The target is the transcription regulator PadR N-terminal domain-containing protein.

Target sequence: MSIGHTLLGLLESGPRHGYDLKRAFDEKFGHDRPLHYGQVYSTMSRLLKNGLVVVDGIEAGGGPERKRYAITDEGITDVQRWLATPEKPEPYLQSTLYTKVVLALLTHRDAADILDTQRSEHLRSMRILTDRKRKGDLADQLICDHALFHLEADLRWLELTAARLDKLREAVTR

Starting binder sequence: SDEEEEMLAKELDELAEMIESATPETFEEVMDMIADLFAPVKGHPKLNKELKKLYKKFKKKINQ

Predicted starting complex, target first:
Amino acid sequence: MSIGHTLLGLLESGPRHGYDLKRAFDEKFGHDRPLHYGQVYSTMSRLLKNGLVVVDGIEAGGGPERKRYAITDEGITDVQRWLATPEKPEPYLQSTLYTKVVLALLTHRDAADILDTQRSEHLRSMRILTDRKRKGDLADQLICDHALFHLEADLRWLELTAARLDKLREAVTR
Amino acid sequence: SDEEEEMLAKELDELAEMIESATPETFEEVMDMIADLFAPVKGHPKLNKELKKLYKKFKKKINQ
Repeated sequence: MSIGHTLLGLLESGPRHGYDLKRAFDEKFGHDRPLHYGQVYSTMSRLLKNGLVVVDGIEAGGGPERKRYAITDEGITDVQRWLATPEKPEPYLQSTLYTKVVLALLTHRDAADILDTQRSEHLRSMRILTDRKRKGDLADQLICDHALFHLEADLRWLELTAARLDKLREAVTR
Repeated sequence: SDEEEEMLAKELDELAEMIESATPETFEEVMDMIADLFAPVKGHPKLNKELKKLYKKFKKKINQ
């Protein structure tokens, strides 16, 4: 999972403080593994340095001044590029794919196109494995078959997710 | 609420760990977290007092 792209995507709805970003992240993406505060602020420091966010305002409070972060045009482009780039088909991929789909819905991008692009990347990998299986010995065939079964499961997940996009949009934008 | 108070208590424990391990490279990050926490702790007097103690401890560490 890319914490940086996820926090950037959450900022597309408007400027936020780090605390509010952490809350939004945990609510939508952190069910299995909540984000630590150290990760939030170290990530925001990196995004500031790289010009992907700016400090939009500073607020006085009971203690030190609070920073409010806003995404830049370069940050929006960076999120768009990341969403448009398919993931390498690897174990535990669904956490990242789910994040991309949800962020696309929240940022009014084409989640169906993300799923289609990912499907095409999976099919390309399956063709490579099928060719490798044809040329290999029994050990190679078993390894390729194991990988092919996982890619087939991913394809089923992609299809089911595409069919549920309208309901998912309602669930995450509520 | 009791759920919010429990969550904030855990977040103050995380802050305490960050203060203890802080280096000059992370001082601004720690200060930013402290600044953010003052608003949500206002409704929780015990946690507000704890945050003030952590802030004071951190200011001493910065001055070393």

All structures and outcomes described here are computed predictions of the binding interface, not experimental measurements.

## Variant 1: D32E

Lengthening Asp32, in the binder's second helix, to glutamate reduces predicted binding. The aspartate packs against target Tyr41 and Lys67 and forms a salt bridge with the lysine. Glutamate keeps the packing and reaches target Tyr69 with a hydrogen bond, but gives up the salt bridge. One turn away, binder Asp36 loses its hydrogen bond to the backbone of target Gly18. The charge is the same, so the extra length may be unsettling the surrounding polar network. The starting design remains the baseline.

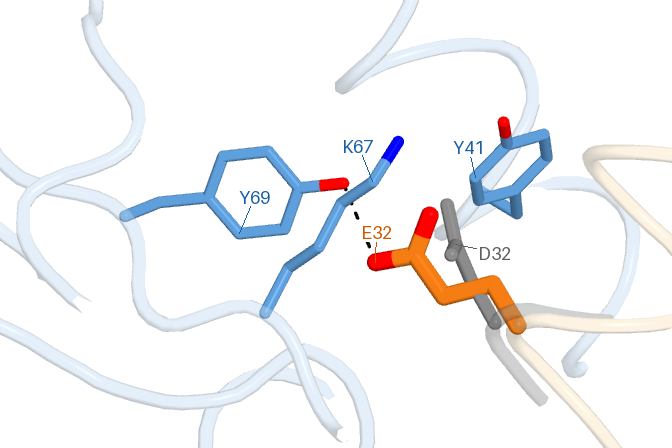
D32E beside target Tyr41, Lys67 and Tyr69, with the old side chain in gray, the new one in orange and target residues in blue. These views use one predicted model apiece and draw its polar contacts as dashes; a bond that most other predictions lack is treated as absent in the text.

## Variant 2: M18F/D32I

With M18F and D32I together, predicted binding is essentially unchanged. Phe18, in the first helix, rests on target Gly38 as methionine does. Ile32 still packs on target Tyr41 and Lys67 but cannot form a salt bridge. Elsewhere, binder Glu11 gains contact with target Tyr19 and Lys22, and the backbone of binder Met33 hydrogen-bonds to target Tyr37. The salt bridge is therefore either dispensable or compensated here. Neither substitution is kept.

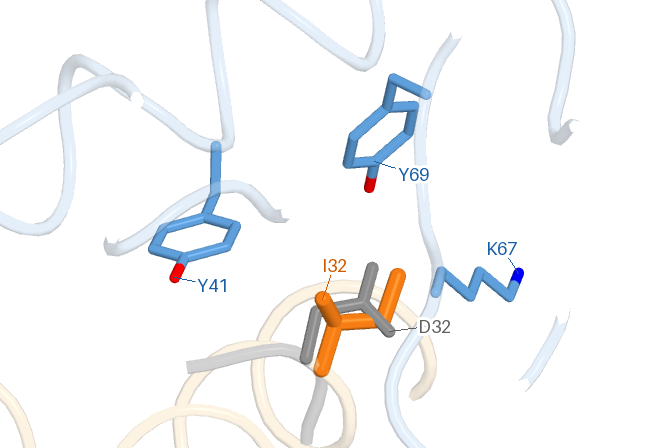
The D32I substitution with target Tyr41, Lys67 and Tyr69.

## Variant 3: A39L

A39L makes no appreciable difference to the prediction. Ala39, in the second helix, only grazes target Arg66, and leucine does no more. A larger hydrophobic side chain generally helps only if it has a surface to bury against, and this one appears to find none. Alanine stays.

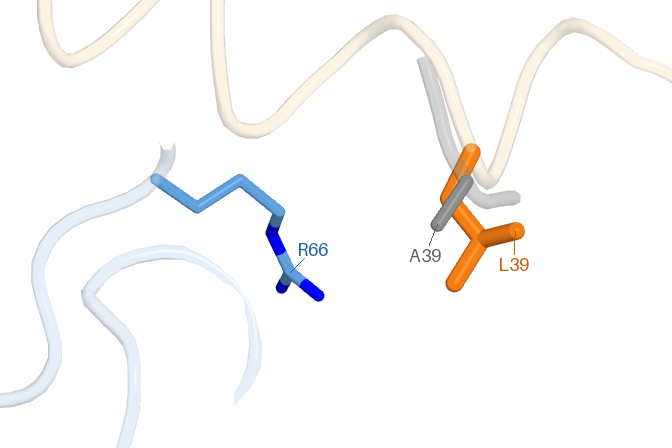
The A39L substitution near target Arg66.

## Variant 4: L8V

Shortening Leu8 to valine leaves predicted affinity about where it was. From the first helix, leucine makes only glancing contact with target Tyr19 and Arg23, and valine just brushes Tyr19. This peripheral position seems to have little to lose, and the baseline stands.

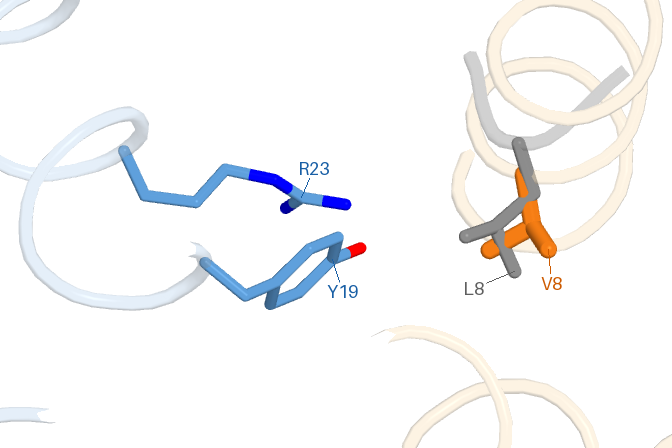
The L8V substitution near target Tyr19 and Arg23.

## Variant 5: E11Q

E11Q comes out level with the baseline in the prediction. Glu11, in the first helix, packs on target Tyr37 and hydrogen-bonds to it. Glutamine, similar in size and still polar, loses that bond but packs on both Tyr37 and Tyr19 of the target. The added contact may offset the loss, and the negative charge does not appear essential in this setting. Glu11 is retained.

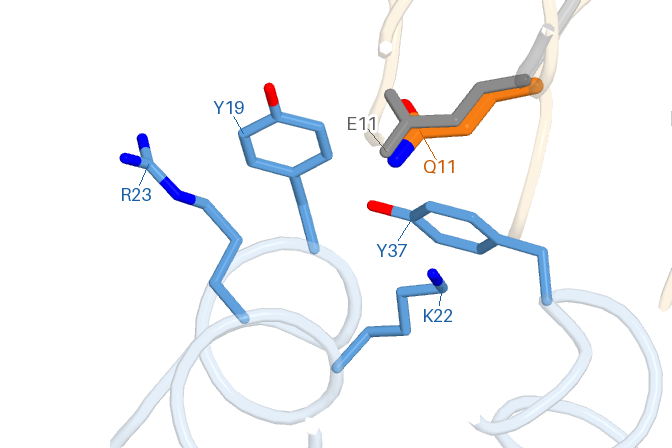
The E11Q substitution among target Tyr19, Lys22, Arg23 and Tyr37.

## Variant 6: E28A/E29A

Replacing both Glu28 and Glu29 with alanine is expected to reduce affinity. In the second helix, Glu28 forms a salt bridge with target Lys67, while Glu29 lies across target Tyr41, Ser42 and Ser45. Ala28 has no lasting contact with the target, and Ala29 reaches only Tyr41. Binder Asp32 gains a hydrogen bond to target Tyr69, evidently too little to compensate. The loss could reflect the missing salt bridge, the reduced packing or both, and the pair is discarded.

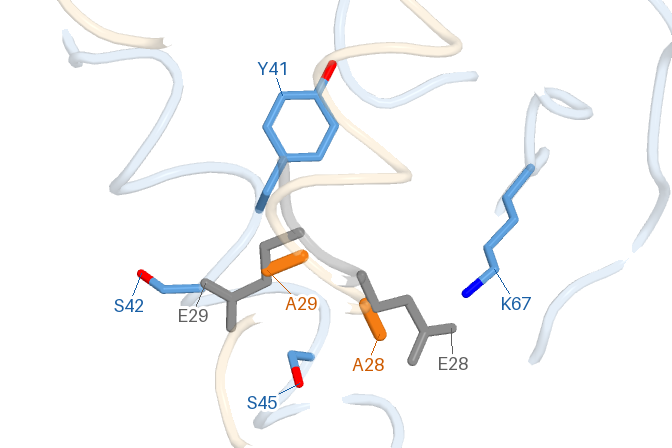
The E28A and E29A substitutions with target Tyr41, Ser42, Ser45 and Lys67.

## Variant 7: P40V

Predicted binding is improved by P40V. Proline and valine at this position in the second helix both pack on target Tyr19, but with valine present, neighboring binder Ala39 settles against target Arg66. Proline constrains the backbone and lacks the amide hydrogen needed for a helical hydrogen bond. Removing it may let this stretch fit the target more closely while preserving a nonpolar contact with the tyrosine ring. This variant becomes the baseline.

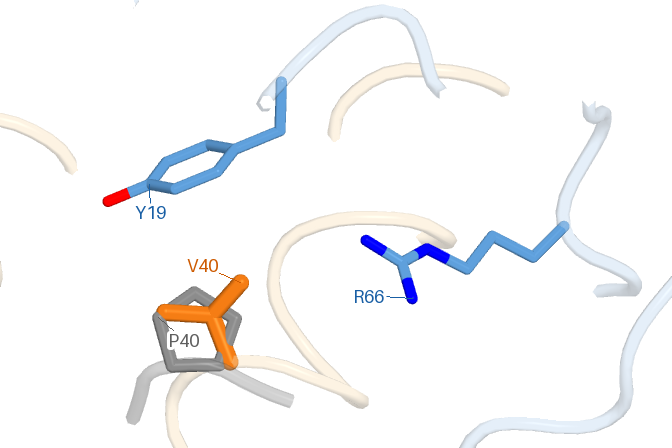
The P40V substitution with target Tyr19 and Arg66.

## Variant 8: D36L

D36L produces a large predicted loss. Asp36, in the second helix, hydrogen-bonds to the target backbone at Gly18 and Tyr19 and to target Tyr41. It also packs on both tyrosines and forms a salt bridge with target Arg66. A short carboxylate is well suited to a site ringed by hydrogen-bond donors and a positive charge, whereas leucine, though similar in shape, can satisfy none of them.

The leucine variant cannot be placed reliably on the target, so its contacts are unknown. The likely inference is that Asp36 anchors the complex, and it is retained.

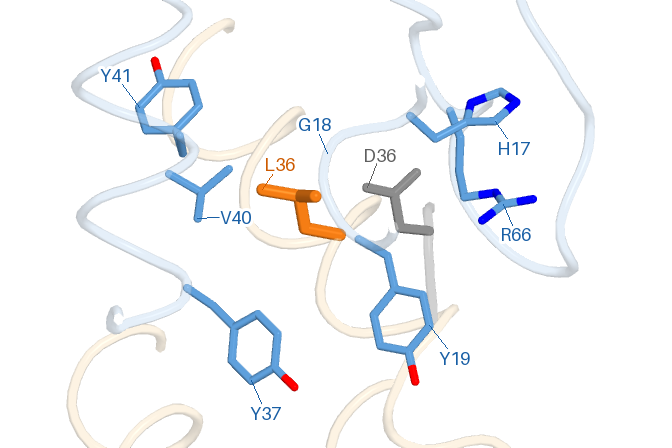
The D36L site with target His17, Gly18, Tyr19, Tyr37, Val40, Tyr41 and Arg66.

## Variant 9: M33F

M33F is expected to enhance affinity. Met33, in the second helix, packs on target Tyr37 and Tyr41, and phenylalanine keeps the same partners. A rigid aromatic ring plausibly fits these tyrosines better than a flexible methionine chain, offering a broad nonpolar face with less motion to lose on binding. Binder Tyr55, in the third helix, also picks up contact with target Gly63. Phe33 joins Val40 in the baseline.

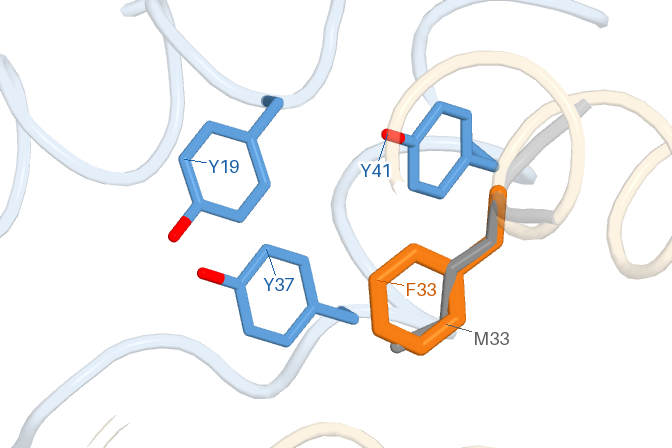
The M33F substitution among target Tyr19, Tyr37 and Tyr41.

## Variant 10: E28V

The prediction for E28V shows neither a clear gain nor a clear loss. Valine gives up the salt bridge that Glu28 makes with target Lys67 and only skims the lysine. That ion pair thus seems to contribute little on its own, perhaps because binder Asp32 also pairs with Lys67. By inference, the earlier E28A/E29A loss may owe more to position 29, although the baseline and the replacement both differ. Glu28 stays.

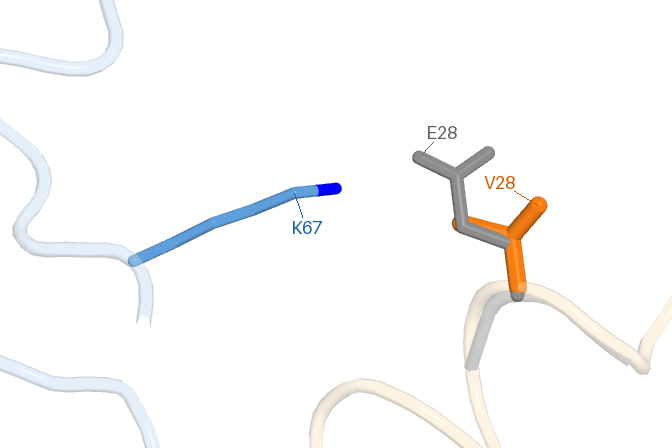
The E28V substitution beside target Lys67.

## Variant 11: I34F

Exchanging Ile34 for phenylalanine is roughly neutral in the prediction. Isoleucine packs from the second helix onto Pro64 in a target loop, which the larger ring hardly reaches. Binder Ala39 gains a backbone-to-backbone hydrogen bond with target Gly61, while binder Asp36 and Tyr55 lose packing on target Arg66 and Gly63, respectively. These shifts appear to cancel, and the substitution is not adopted.

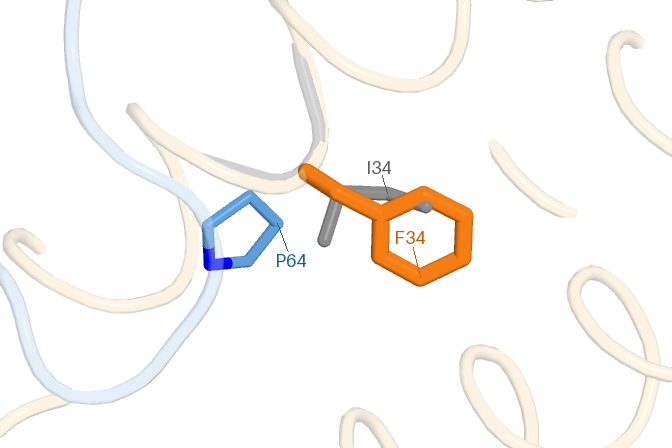
The I34F substitution beside target Pro64.

## Variant 12: M18W/E29P

The M18W/E29P pair comes out ahead in the prediction. Met18 touches only target Gly38, whereas the broad tryptophan ring covers both Gly38 and Tyr41. Glycine has no side chain, so it can leave room for a ring to lie against the target helix. Glu29 packs on target Tyr41 and Ser42 in this baseline, and Pro29 adds Ser45. Proline is often tolerated near the start of a helix, where this one sits.

Binder Glu14 also gains packing on target His36, while binder Asp36 and Tyr55 lose packing on target Arg66 and Gly63. Better coverage of the target helix is a plausible explanation, but neither substitution can be credited alone. Both enter the baseline.

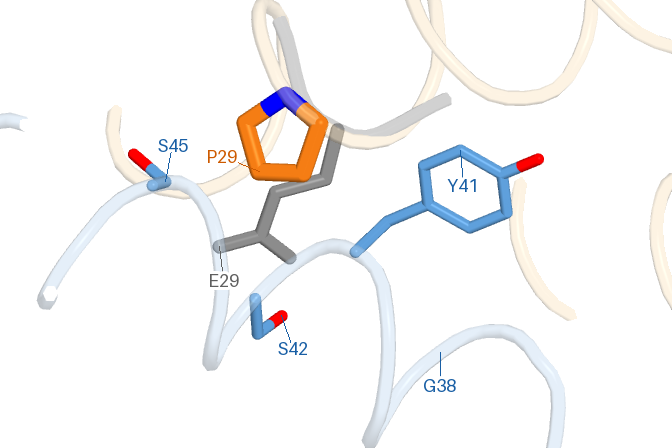
The E29P substitution with target Gly38, Tyr41, Ser42 and Ser45.

## Variant 13: E14A

Trimming Glu14 to alanine brings a predicted loss. From the first helix, glutamate packs on target His36 and Tyr37 and hydrogen-bonds to the Tyr37 backbone. Alanine retains only a faint contact with Tyr37. The position probably needs both reach and a hydrogen-bond acceptor to engage the exposed backbone at the start of this target helix. Glu14 is kept.

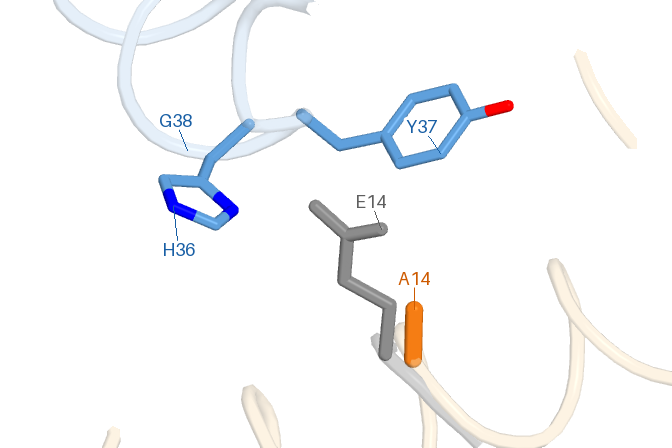
The E14A substitution with target His36, Tyr37 and Gly38.

## Variant 14: E11L

Predicted binding is reduced by E11L. In the current baseline, Glu11 packs on target Tyr19 and Tyr37 and hydrogen-bonds to both. Leucine preserves the packing but not the bonds. Along the same helix, binder Met7 loses contact with target Arg23, and binder Glu14 with target His36. Since glutamine was tolerated in an earlier baseline, polarity may matter more than charge beside these tyrosine hydroxyls. The baseline is unaltered.

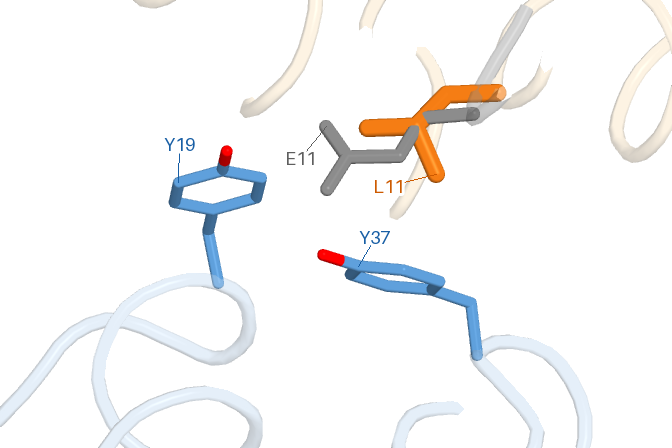
The E11L substitution with target Tyr19 and Tyr37.

## Variant 15: E11Y/A35L

E11Y/A35L falls far behind in the prediction. Tyr11 packs on target Tyr19 and Tyr37 without reproducing glutamate's hydrogen bonds, and binder Met7 loses contact with target Arg23. In the second helix, Leu35 touches target Pro64 and Arg66 just as alanine does, but binder Met31 and Ile34 no longer pack on Pro64. The extra bulk at position 35 may push the target loop away. With both sites disturbed, the cost cannot be divided between them, and neither substitution is carried forward.

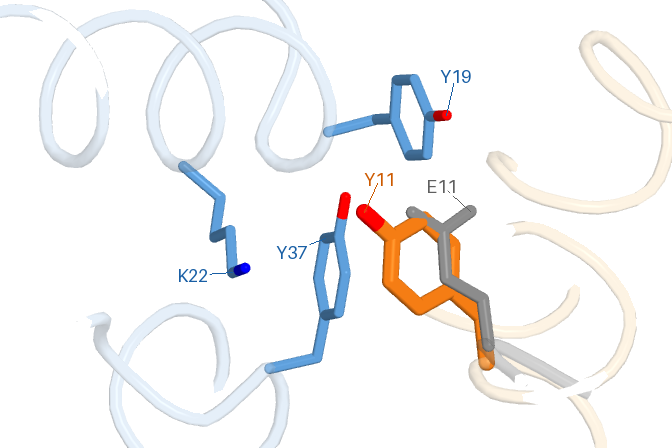
The E11Y substitution with target Tyr19, Lys22 and Tyr37.

## Variant 16: E14K/A35R

Combining E14K with A35R is expected to reduce affinity sharply. Lys14 holds none of glutamate's contacts with target His36 and Tyr37, and its amine cannot accept a backbone hydrogen bond. Arg35 keeps alanine's contacts with target Pro64 and Arg66 and adds packing and a backbone hydrogen bond at target Glu65. However, it also brings positive charge close to target Lys67.

Binder Met7 and Met31 lose packing on target Arg23 and Pro64, respectively, and binder Glu11 loses its hydrogen bond to target Tyr19. Lost contacts, crowding and repulsion could all contribute, so the baseline keeps Glu14 and Ala35.

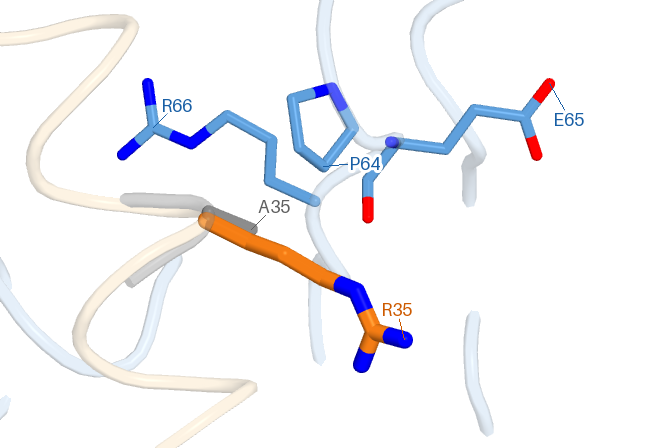
The A35R substitution with target Pro64, Glu65 and Arg66.

## Variant 17: E11D/P29N

For E11D/P29N, predicted binding is about the same as the baseline's. Asp11 preserves the packing and hydrogen bonds with target Tyr19 and Tyr37 and adds a salt bridge to target Arg23. Asn29 keeps proline's contacts with target Tyr41 and Ser42 but not Ser45, and binder Glu14 loses packing on target His36. Either both substitutions are neutral or their effects offset each other. They are not retained.

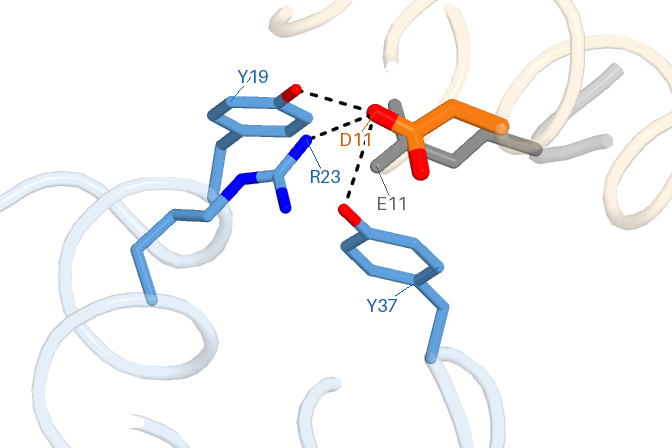
The E11D substitution with target Tyr19, Arg23 and Tyr37.

## What the predictions favor

The best design carries M18W/E29P/M33F/P40V. Its interface is modelled with confidence, and its predicted binding is far better than that of the starting design.

Final binder sequence: SDEEEEMLAKELDELAEWIESATPETFEPVMDFIADLFAVVKGHPKLNKELKKLYKKFKKKINQ

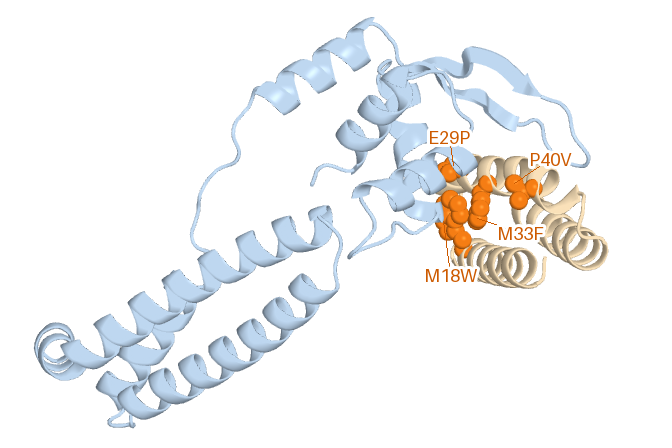
The final complex, with the target in pale blue, the binder in pale orange and side chains that differ from the start as orange spheres.

The predictions favor a binder that sets polar anchors within close nonpolar packing around target Tyr19, Tyr37 and Tyr41. The clearest anchor is binder Asp36, which engages the target's Gly18 and Tyr19 backbone, Tyr41 and Arg66. Binder Glu14 supplies an acceptor for the target Tyr37 backbone, and position 11 suits a polar side chain, such as a carboxylate, beside the tyrosine hydroxyls.

For packing, the binder does best with phenylalanine at position 33, valine at 40, and Trp18 together with Pro29 along the target helix from Gly38 to Ser45. A small residue at 35 appears to let binder Met31, Ile34 and Phe38 sit close to the target loop around Pro64. Binder positions 8, 28, 34 and 39 tolerate the single substitutions tried without benefiting from them.

The predictions argue against leucine at binder position 11 or 36, truncating Glu14, lengthening Asp32, and trimming positions 28 and 29 together. Bulk or positive charge at position 35 is also best avoided, although that evidence comes only from paired substitutions.